Interviewer: The target is an ASCH domain-containing protein from the Patescibacteria group: MGEIITYKSSPISKYCQMKFGDGDRILISVARSGIKIVKLKWAGLVPSETIFQISTADLFSDNYKFARGRLTERSFALDMLDVFKEIFLKLDSLNEVKEELNLIFVK
The starting binder is an antibody Fv, numbered sequentially along each chain: VH: EVQLVESGGGVVQPGRSLRLSCAASGFTFSDNGMHWVRQAPGRGLEWVAVISYDGSYKHYVDSVKGRFTISRDNSKNTLYLQMNSLRAEDTAVYFCASQLYPQLLALHYWGQGTLVTVSS VL: DIQMTQSPSSLSASVGDRVTITCRASQSISDYLNWYQQKPGKAPNLLIFAASTLQSGVPSRFSGSGSGTEFTLTISSLQPEDFAAYYCLQNWSLQRTFGQGTRLEIK

Modelled complex:
């Protein structure tokens, strides 16, 4: 199962660092233009790989059935970070995270 | 708000030791990687060392390896730099800086610095 | 060790001028480059992170561009408070590396 190392939430930004049983770490963040998921190494000191990145516009467009009732693209991106967090908490590895993202965003 | 306050600088002779401290407040110190950066008088910035949030990883610029030790005490919200076998070229203002995740690995918060002068 | 070559080392300009400062990395660092401003006797201030993302509170006349090995900081219309030293920093590796710095002075 995933483990939350850091979770910070505000009306305008969210970030979550998670660690998995294989030792891999990711940072999920809402950036100015979207969601970014980055693999970290050295206990969070440096990046090693961009796992996933999507603009708020593309995320909103690609998932508009989930976007109903959301007023802004940023509000949706903030909510989707929490969705990703809850999904990834149930996973055992970074490879499973990559597979799950692939299933969600097959286009 | 967020404060990083360095202390322990001073004038010392070559070969001697000095311990710098950086007291942190206004953020969750134990969540963040911490760095030392130095600046010789009239010169540019030079990165010196980093320590991970839990102290499990440390890394140094080559010129200080074996002489300097970075450490932290998360219960006291304090970062340290033990400087042994000091040399004239170590003369600089030493800053501590915090790596915050909203700026993704950037050195966002900085202290005002403490001056270390190594001269005979 | 990643070398950061910053140019020019000094620059004289007038208020209202457009100024460009360049950093080159000895190897690809993706977009893991920050720009800092430092005024005499003060600690550096973060201007730009992730090559092009403006830090909160930084005026919109500042912009950053580039990825890989070539990066630029641009000030579109200089103001009196912009006369300072500027540094790039790569944060791709554990051993961070600053550029040599650029002193921006009043003409």
């Amino acid at each position: 199962m995933g483990e939350i190392i850091t979770y910070k939430s505000s009306p305008i930004s969210k970030y979550c660092q998670m660690k998995f049983g294989d030792g891999d770490r990711i940072l999920i963040s809402v950036a100015r233009s979207g969601i970014k998921i980055v693999k970290l190494k050295w206990a969070g000191l440096v990046p090693s790989e961009t796992i996933f990145q999507i603009s708020t516009a593309d995320l909103f467009s690609d998932n508009y059935k989930f976007a109903r009732g959301r007023l802004t693209e940023r509000s949706f991106a903030l909510d989707m970070l929490d969705v990703f967090k809850e999904i990834f908490l149930k996973l055992d590895s970074l490879n499973e995270v990559k597979e799950e993202l692939n299933l969600i965003f097959v286009k | 708000e967020v404060q990083l306050v360095e202390s322990g600088g001073g004038v010392v002779q070559p070969g001697r030791s000095l311990r710098l401290s950086c007291a942190a407040s206004g953020f969750t110190f134990s969540d963040n990687g911490m760095h030392w950066v130095r600046q010789a008088p009239g010169r540019g910035l030079e990165w010196v060392a980093v320590i991970s949030y839990d102290g499990s990883y440390k890394h140094y610029v080559d010129s200080v390896k074996g002489r300097f030790t970075i450490s932290r005490d998360n219960s006291k919200n304090t970062l340290y730099l033990q400087m042994n076998s000091l040399r004239a070229e170590d003369t600089a203002v030493y800053f501590c800086a915090s790596q915050l995740y909203p700026q993704l690995l950037a050195l966002h918060y900085w202290g005002q610095g403490t001056l270390v002068t190594v001269s005979s | 060790d990643i070398q950061m070559t910053q140019s020019p080392s000094s620059l004289s300009a007038s208020v209202g001028d457009r100024v460009t400062i360049t950093c080159r990395a000895s190897q690809s660092i993706s977009d893991y480059l920050n720009w800092y401003q430092q005024k005499p006797g003060k600690a550096p201030n973060l201007l730009i992170f992730a090559a092009s993302t403006l830090q909160s509170g930084v005026p919109s006349r500042f912009s950053g561009s580039g990825s890989g090995t070539e990066f630029t900081l641009t000030i579109s219309s200089l103001q009196p408070e912009d006369f300072a030293a500027y540094y790039c920093l790569q944060n791709w590796s554990l051993q961070r590396t600053f550029g040599q710095g650029t002193r921006l002075e009043i003409k």
What does the site look like?

Designer: It consists of strands and loops, including an exposed, largely hydrophobic stretch from target Trp42 to Pro47. Heavy Val50, Ser52 and Gln99 and light Leu94 surround target Leu45, while heavy Gln99 and light Arg96 hydrogen-bond to the stretch's backbone. Nearby, heavy Tyr101 hydrogen-bonds to target Gln17, and light Asp31 forms a salt bridge with target Lys36. All structures and binding effects here come from computation, not experiment.

Interviewer: With the starting design as the reference, what does light S93K do?

Designer: Predicted affinity is essentially unchanged. Serine and lysine both only graze target Val46, so the added charge gains no partner. The reference stays.

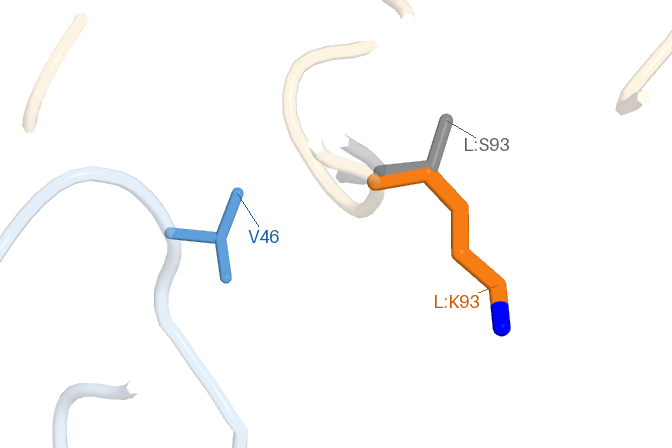
Light S93K beside target Val46, with the old side chain gray, the new one orange and target residues blue. These views use one predicted model apiece and draw its polar contacts as dashes; the text counts only contacts that most of the models share.

Interviewer: And light R96K, also in CDR-L3?

Designer: It comes out level in the prediction and is not kept. Lysine loses arginine's hydrogen bond to the target Leu45 backbone, and heavy Gln99 loses its hold on target Gly44 and Leu45. The contacts don't explain why this costs so little.

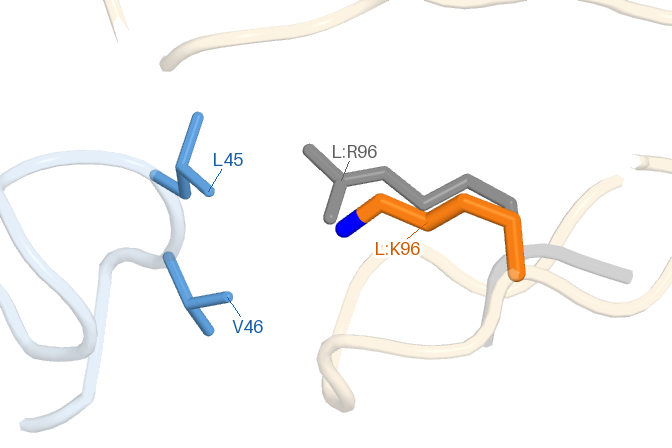
Light R96K with target Leu45 and Val46.

Interviewer: What about heavy D54T with light S93E and L94F?

Designer: That variant is a far poorer predicted binder, with no reliable pose. Heavy Asp54 and light Ser93 hardly meet the target, whereas light Leu94 nestles against target Trp42, Leu45 and Val46. A rigid phenyl ring may fit badly there, though the charge changes could also contribute.

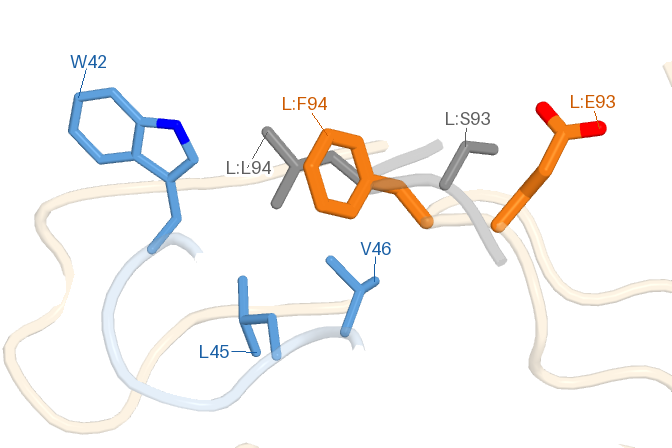
Light L94F and S93E with target Trp42, Leu45 and Val46.

Interviewer: How do heavy Y57F and light S93T fare?

Designer: The prediction shows no real difference, so neither is kept. Phenylalanine lies against target Trp42 and Ala43 as tyrosine does, suggesting that the hydroxyl is dispensable. Light Thr93 still just brushes target Val46.

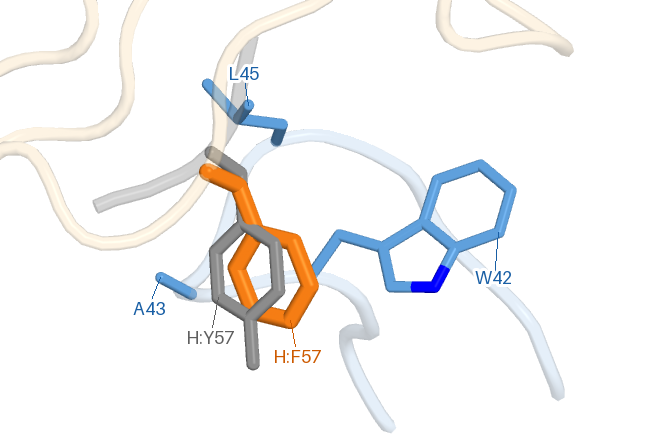
Heavy Y57F with target Trp42, Ala43 and Leu45.

Interviewer: Suppose heavy Y57M comes with heavy Y101R.

Designer: The pair is computed to be unfavorable, and its pose is uncertain. It removes the ring beside target Trp42 and the ring that covers target Leu27 and bonds to Gln17. Flexible side chains may replace those flat surfaces poorly, but neither edit can be blamed alone.

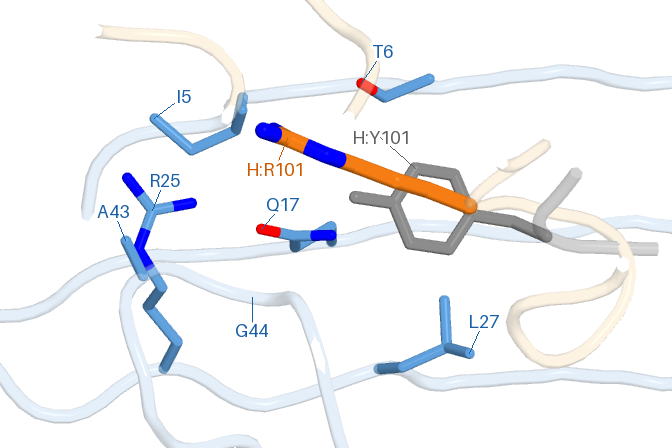
Heavy Y101R with nearby target residues, including Gln17, Arg25 and Leu27.

Interviewer: What happens with heavy Y53T, heavy Y57F and light N91D?

Designer: Predicted affinity decreases, and no dependable pose emerges. Threonine probably cannot reproduce heavy Tyr53's hydrogen bond to target Arg25 and packing against Ala43. Light Asp91 also introduces charge near nonpolar target Pro47. Since Y57F is tolerated in another variant, these are the likelier causes.

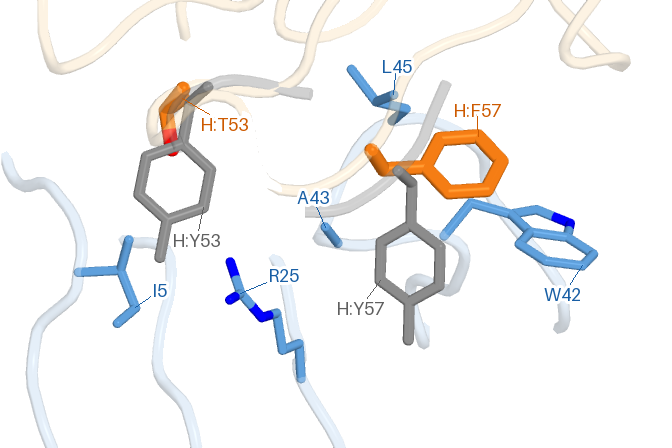
Heavy Y57F and Y53T near target Arg25, Trp42 and Ala43.

Interviewer: And heavy S52D with heavy Y57F?

Designer: This comes out behind in the prediction, without a trustworthy pose. Heavy Ser52 sits against target Leu45, and burying a carboxylate beside a leucine is usually costly. That makes aspartate the main suspect, although it is not isolated.

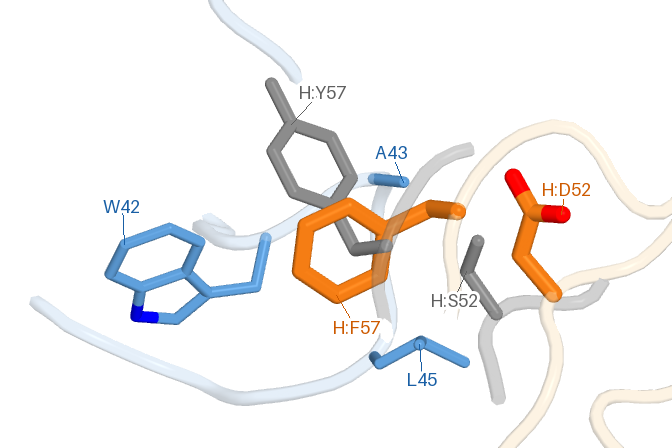
Heavy Y57F and S52D with target Trp42, Ala43 and Leu45.

Interviewer: Does heavy L107I, in CDR-H3, change anything?

Designer: It is computed to be neutral. Neither isomer makes lasting contact with the target, and the starting design remains the reference.

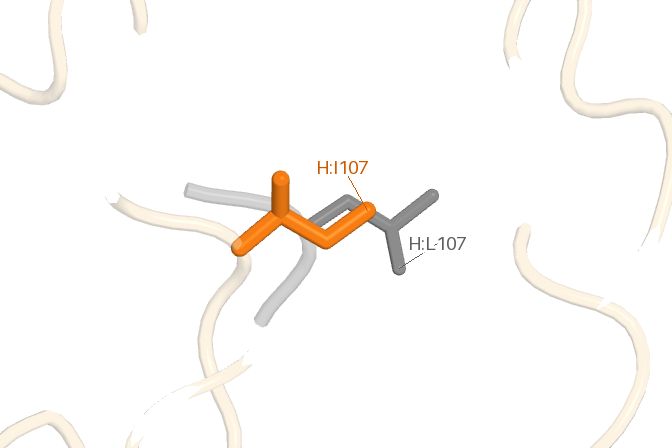
Heavy L107I, with no target residue close enough to draw.

Interviewer: What about heavy G33W, in CDR-H1?

Designer: It is expected to reduce affinity sharply, and the binder can no longer be placed with confidence. Glycine lies just within reach of target Leu45, so a bulky indole probably takes space that the leucine needs.

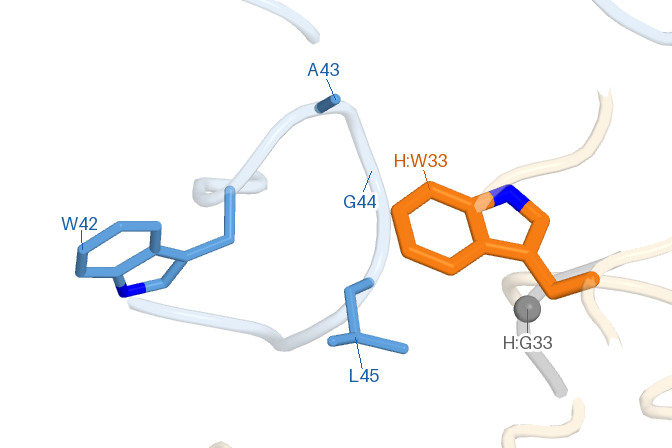
Heavy G33W beside target Trp42, Ala43, Gly44 and Leu45.

Interviewer: How about heavy G55S with light S30N and T53D?

Designer: Predicted affinity increases, and this variant becomes the reference. None of the original residues touches the target consistently. Afterward only light Asp53, in CDR-L2, does, lightly meeting target Ala31 and Ser33. A carboxylate may suit that polar loop, but the contact is faint and the credit belongs to the whole set.

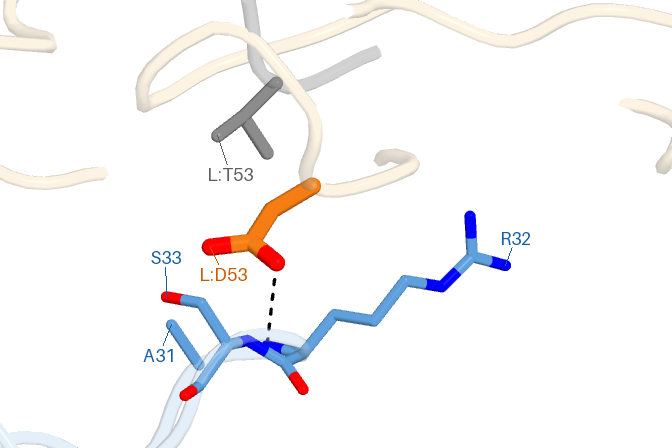
Light T53D with target Ala31, Arg32 and Ser33.

Interviewer: On that reference, what does light Y32P do?

Designer: Predicted binding holds about steady, so the edit is left behind. Proline rests against target Pro47 as tyrosine does. Heavy Leu104 gains packing with target Val38, perhaps offsetting the losses: heavy Tyr53's bond to target Arg25, light Trp92's contact with target Pro47 and light Leu94's with target Val46.

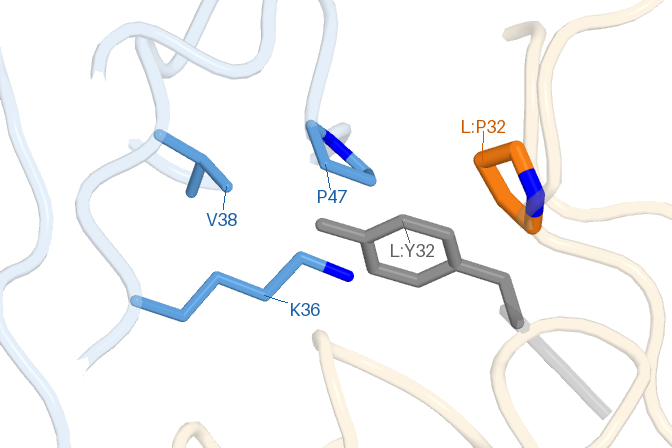
Light Y32P with target Lys36, Val38 and Pro47.

Interviewer: What of heavy Q99A, heavy L105Y and light D31Y together?

Designer: They come out far behind in the prediction, with no credible pose. Alanine cannot supply heavy Gln99's side-chain hydrogen bond to the target Gly44 backbone. Tyrosine may crowd target Val46 where heavy Leu105 fits, and replacing light Asp31 removes the salt bridge to target Lys36. Their shares cannot be separated.

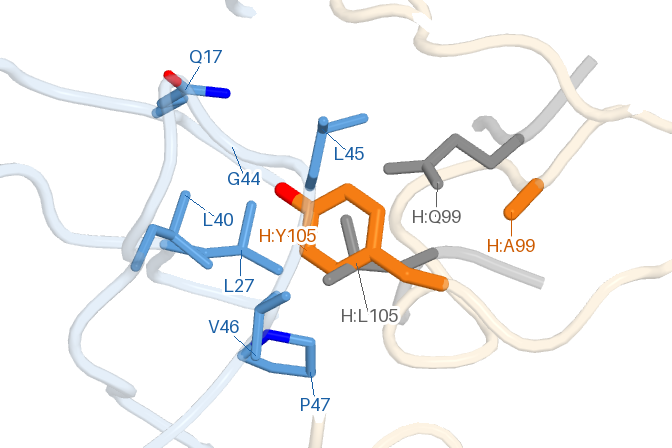
Heavy L105Y and Q99A near target Gly44, Leu45, Val46 and Pro47.

Interviewer: And heavy L100Q alone?

Designer: It is expected to enhance affinity greatly, and it is carried into the new reference. Neither leucine nor glutamine contacts the target steadily, so the contacts offer no explanation. An effect on the shape of CDR-H3 is possible, but that is conjecture.

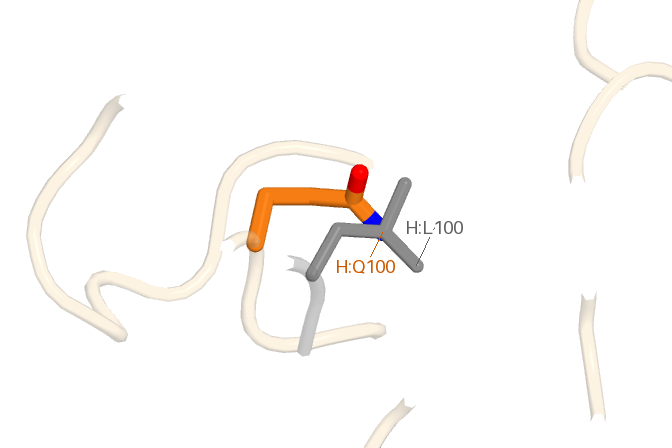
Heavy L100Q, with no target residue near enough to show.

Interviewer: What follows from heavy T28Y, heavy L104S and light Y32S?

Designer: The variant is computed to be strongly unfavorable, and the pose shifts. In the reference, heavy Thr28 hydrogen-bonds to target Lys8, heavy Leu104 leans on target Lys36, and light Tyr32 covers target Pro47. Now heavy Tyr28 has no steady partner, and the heavy and light serines merely skim target Leu27 and Pro47, respectively. Light Trp92 also leaves target Ser48. Heavy Tyr101 gains contact with target Thr6, apparently too little to compensate.

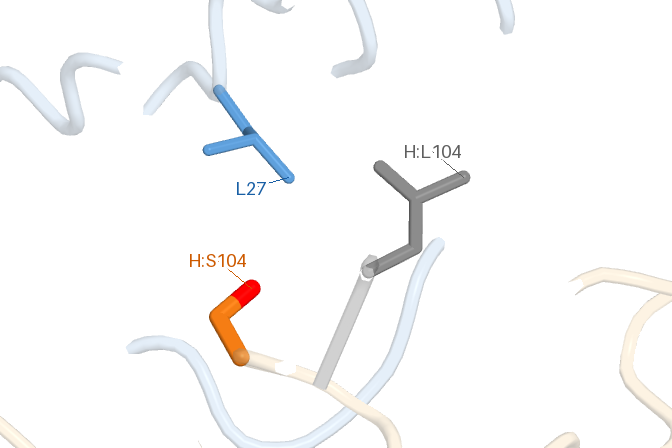
Heavy L104S near target Leu27, with the old binder laid onto the new pose.

Interviewer: And heavy G33A with heavy P102E?

Designer: This is a better predicted binder and becomes the reference. Glutamate keeps proline's packing against target Tyr15 and reaches target Ser13, accepting a hydrogen bond. Alanine only grazes target Leu45, apparently fitting where tryptophan does not. Heavy Gln99 trades packing against that leucine for a bond to its backbone, while heavy Thr28 loses its bond to target Lys8. Glutamate's new contacts plausibly help, but neither edit is isolated.

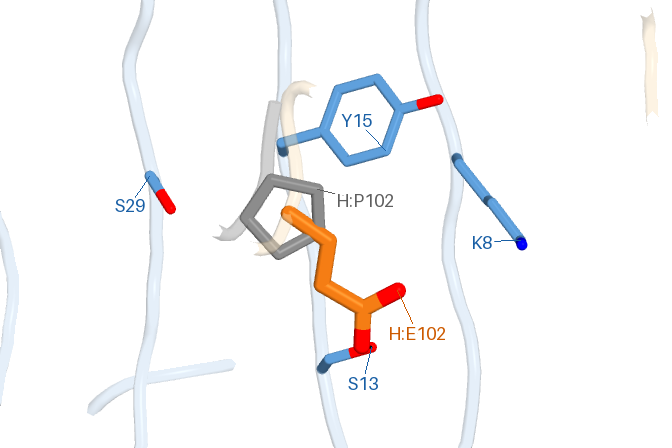
Heavy P102E with target Lys8, Ser13, Tyr15 and Ser29.

Interviewer: Which design is best overall?

Designer: That last variant, carrying heavy G33A, G55S, L100Q and P102E with light S30N and T53D. It is a far better predicted binder than the start, with a confidently modelled interface in which light Asp53 hydrogen-bonds to the side chain and backbone of target Ser33.
Its sequence is: VH: EVQLVESGGGVVQPGRSLRLSCAASGFTFSDNAMHWVRQAPGRGLEWVAVISYDSSYKHYVDSVKGRFTISRDNSKNTLYLQMNSLRAEDTAVYFCASQQYEQLLALHYWGQGTLVTVSS VL: DIQMTQSPSSLSASVGDRVTITCRASQSINDYLNWYQQKPGKAPNLLIFAASDLQSGVPSRFSGSGSGTEFTLTISSLQPEDFAAYYCLQNWSLQRTFGQGTRLEIK

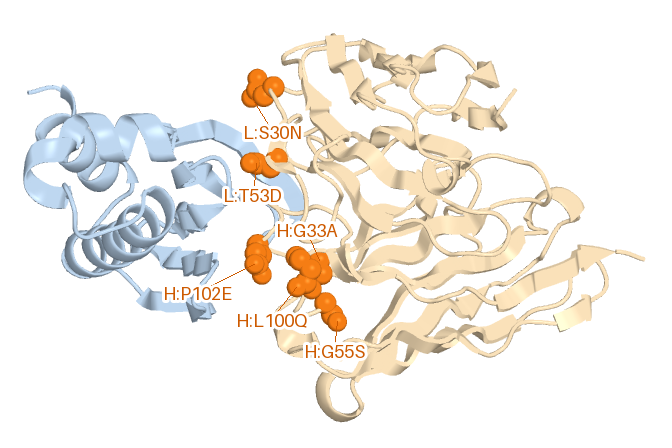
The whole final complex, with the target pale blue, the binder pale orange and side chains differing from the start as orange spheres.

Interviewer: What does this target want from a binder?

Designer: The predictions favor a close, uncrowded fit around target Trp42 to Pro47. That means glycine or alanine at heavy 33, a small neutral residue at heavy 52, aromatic rings at heavy 53 and 57, and leucines at light 94 and heavy 105, with heavy Gln99 bonding to the target backbone. Around that core, they favor heavy Tyr101 at target Gln17 and Leu27, and carboxylates at light 31, light 53 and heavy 102, facing target Lys36, Ser33 and Ser13. Many of these preferences rest on combined edits, whereas the predicted benefit of heavy Gln100 stands alone, despite its lack of steady contact. They argue against bulk or buried charge beside target Leu45, and against stripping several packing or polar contacts at once.